Target, a barstar (barnase inhibitor) domain-containing protein from Actinomadura: MGPAAPAPGHGEDDHPGDDVDAHRALTELTEGRLTPGVYQWRTPPVPGAVGDTTWTEPAEEAGLRAFHLDGRRARDGESFLRLCAEVFEMPGEPPGDWDVLADRLADLAWTPAKSGYLVLYESWSELADADQRSLRAVLDVFAGAVKAWRDTSTPMTVLMSSVGVEVAGVPRLA

Starting minibinder: SEEIERLVEEMIEEFRKQGFTVEKGVDEDGEKVLIVRDNDPDNPFVNKFYPENAYYNYEQYVKRRQ

Predicted complex (target, then binder):
């Protein structure tokens, strides 16, 4: 005889994803406790911690256009520009330089959002390790994009994450 | 532990071989950190590496380059 024969709701496996930082950031953003901006956190070094995209569906349900930049695919400026062209679904040729990328991220007319844009740049340390000048350019582009969308009906938030490392100058997600 | 310290020292040596300035320090919350600076004066970028991730950092930044 079990002590509590009917114990519905004991399923700890019902969506542990709410504990990952991308899901927490999304909740804070949609509930108005996180001001749109650029933020970072350190990904724990466990199997499966990198590459989680389960946050994108609830982001889309909340009206956020969600983009996942997998930094393991970008170790120099050119490959980062091509990654952005793919992920943001940019028409035409990939951006040829940082100014073109900045202009396109401030436009996004080909992929409109209902309530805002949410970008996760995961594993940014791959670029930092191989081409640190390009990472500086990326940070400047993200800061400019967030500024361009500030005070619009669709503000942009950029989340950055890598295993074991932080970049100075980007606030940590509390 | 002694193994974590060894991995950290090997990582420091590898960064210095690559031309980075590396200092042991603490972050704004008091956590131990390696502060890694590019020596290029036109790129004052700073990365902070955390010893609790020493095994991952060693694999990514020392062993992978071998």

All structures and binding outcomes described here are computed predictions, not measurements.

## Variant 1: F49H

Q: Is F49H predicted to improve binding to the target?

A: No, it makes predicted binding worse. F49, on the binder's third strand, rests against target V165, whereas the histidine variant cannot be placed reliably. The site probably prefers a nonpolar ring. The starting sequence remains the working design.

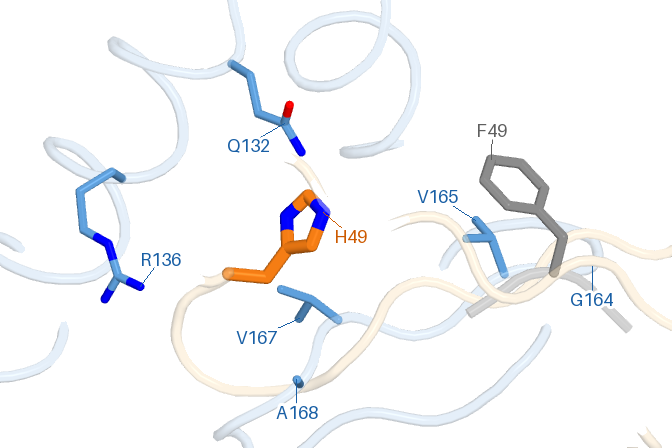
F49H overlaid on the earlier pose near target V165 and V167, with the old side chain gray, the new orange and target residues blue. In every panel, a dashed line is a polar contact in that particular model; only those that persist from model to model count as bonds in the text.

## Variant 2: D40I and K48S

Q: Do D40I and K48S weaken predicted binding?

A: Yes, they do. Binder loop residue D40 forms a salt bridge with target R133, and strand residue K48 forms one with target E166. Without these charges, no dependable binding arrangement emerges. Either loss could be responsible, and neither mutation is kept.

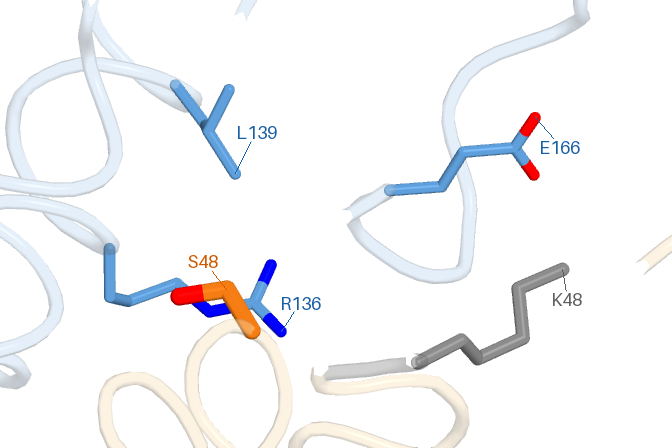
K48S overlaid on the earlier pose, with target R136, L139 and E166.

## Variant 3: D42W

Q: Is the D42W variant expected to keep, gain or lose binding?

A: It is expected to lose binding, and its placement becomes uncertain. Binder loop residue D42 has no consistent target partner, so the contacts do not explain the result.

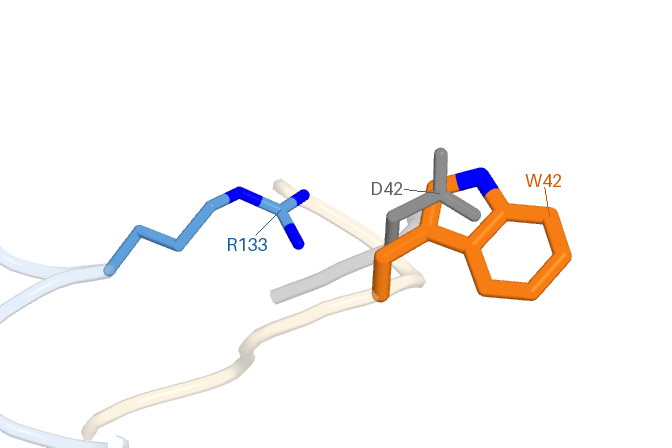
D42W with target R133.

## Variant 4: N47S and Y50K

Q: Do N47S and Y50K improve modelled binding?

A: No, they worsen it, leaving no reliable model of the complex. Binder N47 only grazes the target, but Y50, just beyond the third strand, lies against target R42, G164 and E166 and hydrogen-bonds to G164, E166 and R172. Lysine removes the ring and would bring positive charge near two arginines. That is a plausible cause, though the mutations are not separated.

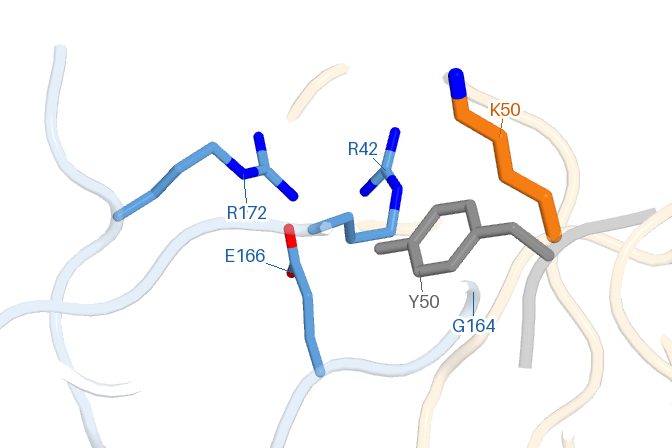
Y50K overlaid on the earlier pose, with target R42, G164, E166 and R172.

## Variant 5: N47L

Q: Is N47L predicted to make this a weaker binder?

A: No, it is predicted to make a far stronger one. On the third strand, asparagine only brushes a patch that includes target W124 and V167, while leucine packs against both. A nonpolar side chain apparently suits this hydrophobic spot. Binder N57 and Y61 also gain hydrogen bonds to the target backbone at G164 and S125, although binder D40 loses its bridge to target R133. N47L enters the working design.

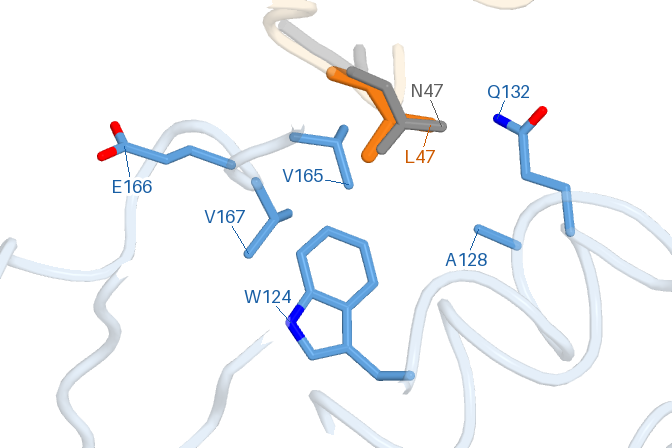
N47L among target W124, A128, Q132 and V167.

## Variant 6: D40G

Q: Should we expect D40G to keep, gain or lose binding?

A: A large loss is expected. In the working design, binder D40 now pairs with target R136. Glycine loses that salt bridge, and binder D38 and N43 release R136 too. Lost charge and added flexibility may together unsettle this loop, so D40 stays.

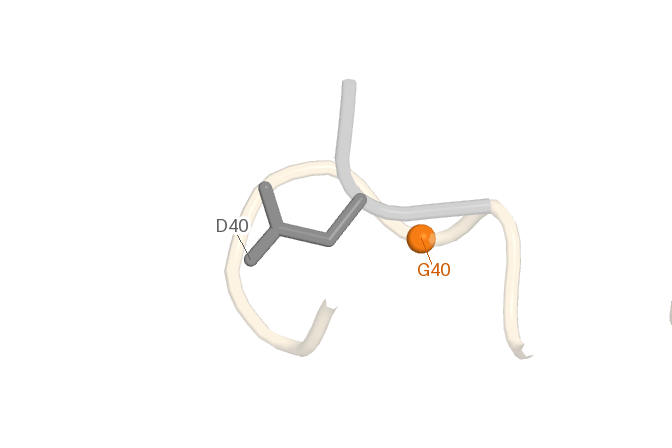
D40G, with the old binder overlaid on the new pose and no target residue near enough to draw.

## Variant 7: D29T and F45I

Q: Do D29T and F45I improve predicted binding?

A: Yes. At binder loop position 29, threonine gives up a salt bridge with target R172. At loop position 45, isoleucine keeps phenylalanine's contacts with target L135 and R136 but loses Q132, L139 and V167. Fewer contacts do not readily explain a gain, and neither mutation can be credited alone. Both join the working design.

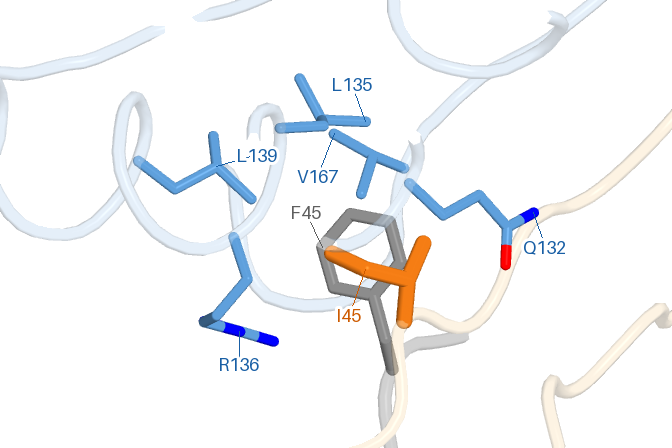
F45I with target Q132, L135, R136, L139 and V167.

## Variant 8: D27E and E52Q

Q: Do D27E and E52Q make modelled binding weaker?

A: Yes, weaker. On the binder's first strand, E27 preserves the salt bridge with target R172 but brings its charge close to target E166. In a binder loop, Q52 loses the bridge to target R42. Added repulsion, lost attraction or both may be the cause.

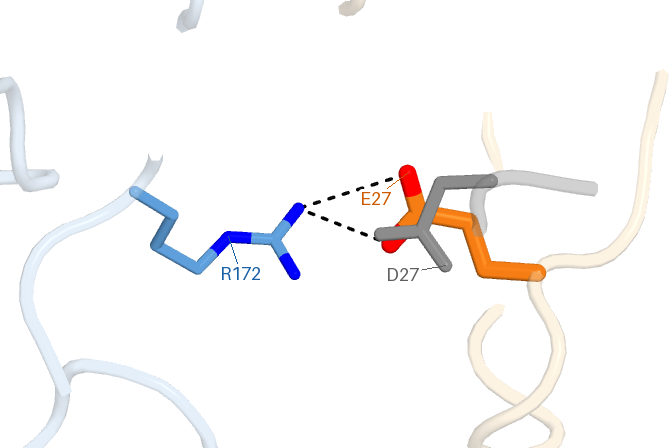
D27E with target R172.

## Variant 9: Y61F

Q: Is Y61F expected to keep, gain or lose binding?

A: It is expected to gain binding. On the binder's second helix, tyrosine leans on target D129, whereas phenylalanine lies against S125, A128 and D129. Removing the hydroxyl seems to let the ring settle along the target helix. Binder N53 and Y56 add packing, and binder D40 regains target R133. Y61F is carried forward.

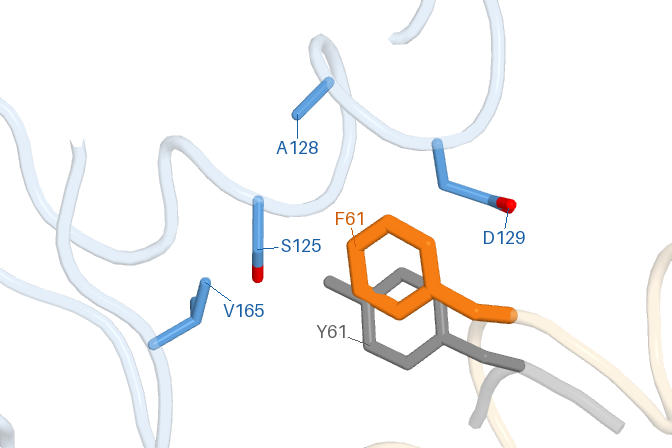
Y61F with target S125, A128 and D129.

## Variant 10: D27L and N53H

Q: Are D27L and N53H predicted to improve binding?

A: No, predicted binding is far worse. Binder H53 touches target V163 and G164 as the loop's asparagine does, but L27 loses the salt bridge with target R172. The bridge from binder K48 to target E166 also disappears. This points toward D27L, without clearing N53H.

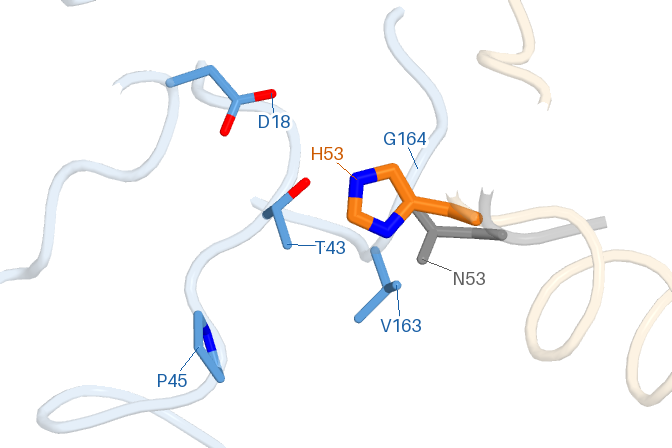
N53H with target P45, V163 and G164.

## Variant 11: F61M

Q: Does F61M weaken predicted binding?

A: Yes. Methionine fails to hold the ring's contacts with target S125, A128 and D129, and binder Q60 loses its hydrogen bond to S125. A flat, rigid ring probably fits here better than a flexible chain, so F61 stays.

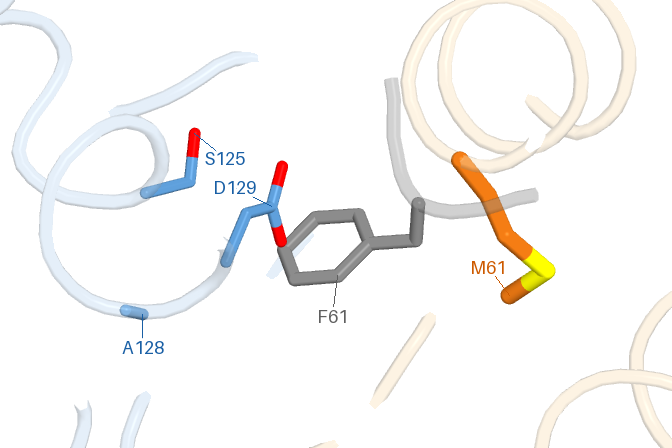
F61M with target S125, A128 and D129.

## Variant 12: E28H

Q: Would E28H be expected to keep, gain or lose binding?

A: A loss is expected. Both side chains at this binder loop position only skim target R172. Elsewhere, binder D40 and N57 switch partners, and binder Q60 loses a hydrogen bond to target E126. Glutamate may offer a longer-range attraction to R172 that histidine lacks.

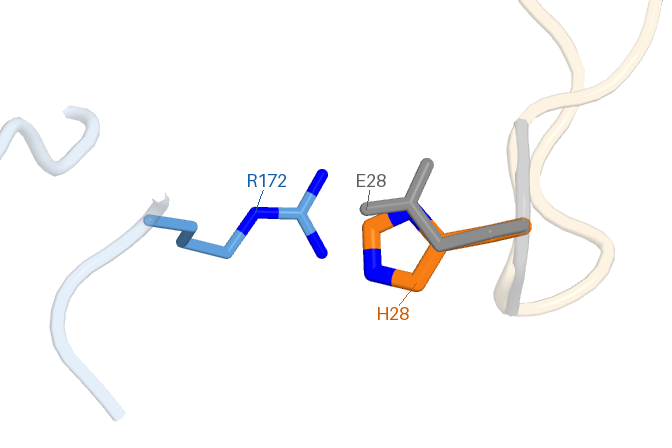
E28H with target R172.

## Variant 13: E28L

Q: Does E28L improve computed binding?

A: No, it makes it worse. Leucine loses even the glancing contact with target R172, and binder D40 and I45 lose target R133 and L135, respectively. The result again suggests that negative charge helps at position 28.

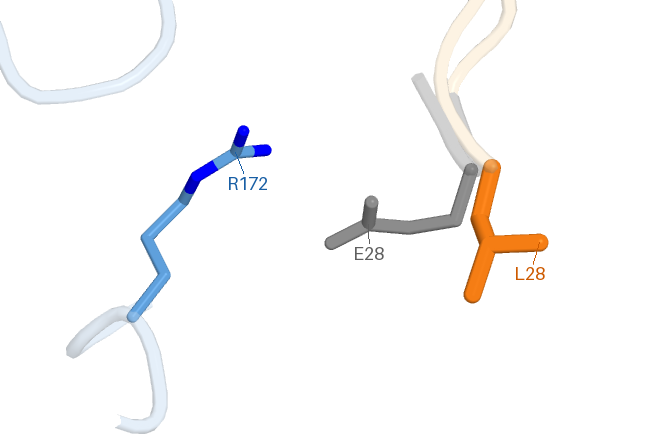
E28L with target R172.

## Variant 14: E28Q and R64H

Q: Are E28Q and R64H predicted to make a weaker binder?

A: Yes, a weaker one is predicted. Binder Q28 still brushes target R172 but carries no charge. On the second helix, H64 loses arginine's salt bridge with target E126, along with its like-charge approach to target R75. Either lost attraction might outweigh that relief. E28 and R64 stay.

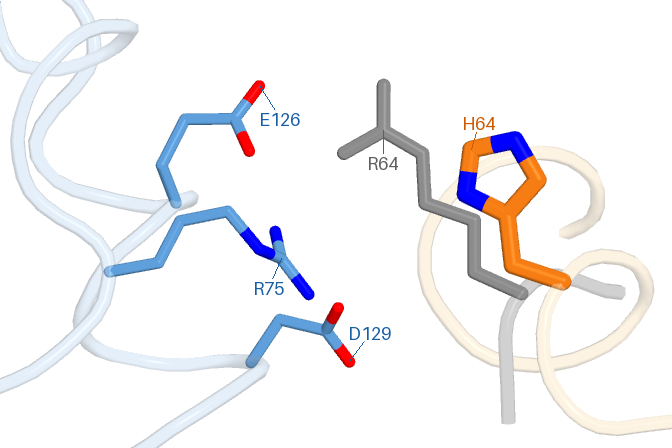
R64H with target R75, E126 and D129.

## Variant 15: N57F

Q: Is the N57F variant expected to keep, gain or lose binding?

A: It is expected to lose a great deal. N57, on the binder's second helix, hydrogen-bonds to the backbone of target V163. Phenylalanine touches target G164 and V165 but cannot make that bond. Its bulk may also shift its neighbours, since binder E52 and N53 lose target R42 and V163.

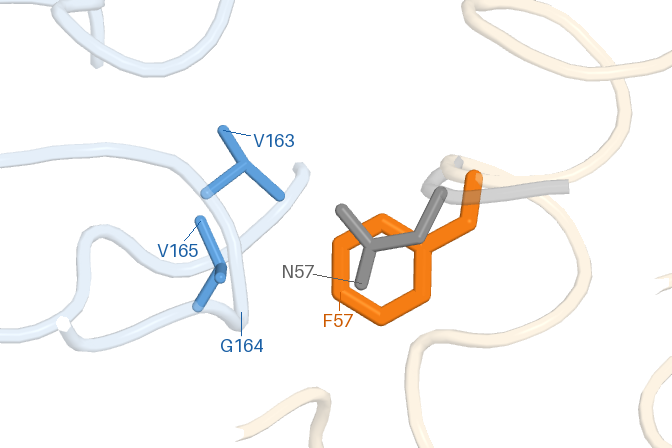
N57F with target V163, G164 and V165.

## Variant 16: Y56M

Q: Does Y56M improve predicted binding?

A: No, it worsens it. From the second helix, methionine still lies against target P45 and V163, but tyrosine's hydrogen bond to the P45 backbone is gone. Unlike at binder position 61, the hydroxyl appears useful here, and Y56 stays.

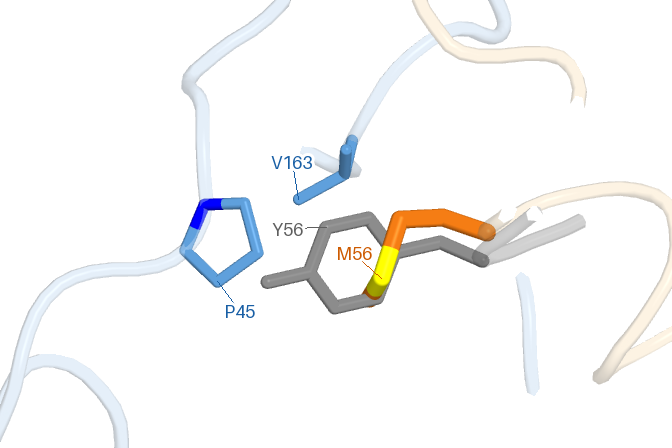
Y56M with target P45 and V163.

## What the target wants

The best design is variant 9, which carries D29T, F45I, N47L and Y61F. It is predicted to bind far better than the start, with a confidently modelled interface.

Its sequence: SEEIERLVEEMIEEFRKQGFTVEKGVDETGEKVLIVRDNDPDNPIVLKFYPENAYYNYEQFVKRRQ

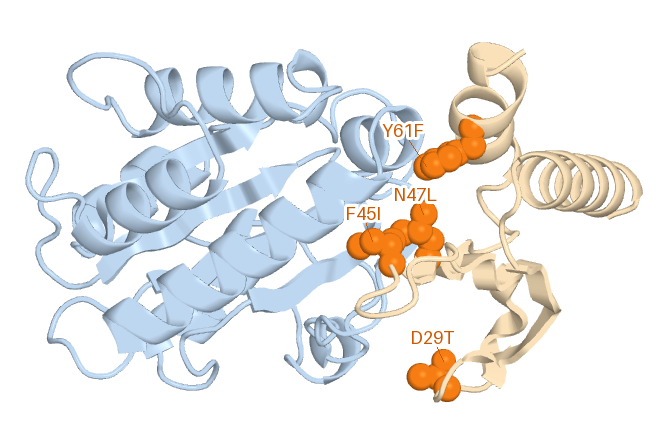
The final complex, with the target pale blue, the binder pale orange and side chains that differ from the start as orange spheres.

The predictions favor a binder strand and adjoining loop whose V46, K48 and Y50 pair backbone to backbone with target A168, E166 and G164. Between them, nonpolar side chains do best: L47 against target W124 and V167, the largest gain in the series, and F49 against target V165. Binder I45 meets target L135 and R136, though its benefit is seen only together with D29T.

On the binder's second helix, the predictions favor phenylalanine at 61, and tyrosine at 56 and asparagine at 57 for hydrogen bonds to the target backbone. Around this core they favor complementary charges: binder D27 and E28 near target R172, D40 near target R133 or R136, E52 near target R42, and K48 and R64 opposite target E166 and E126. Several of these are tested only in paired mutations.

The modelled results argue against removing those charges, placing polar residues at binder positions 47 or 49, putting bulky rings at 42 or 57, or trading the rings at 56 and 61 for methionine.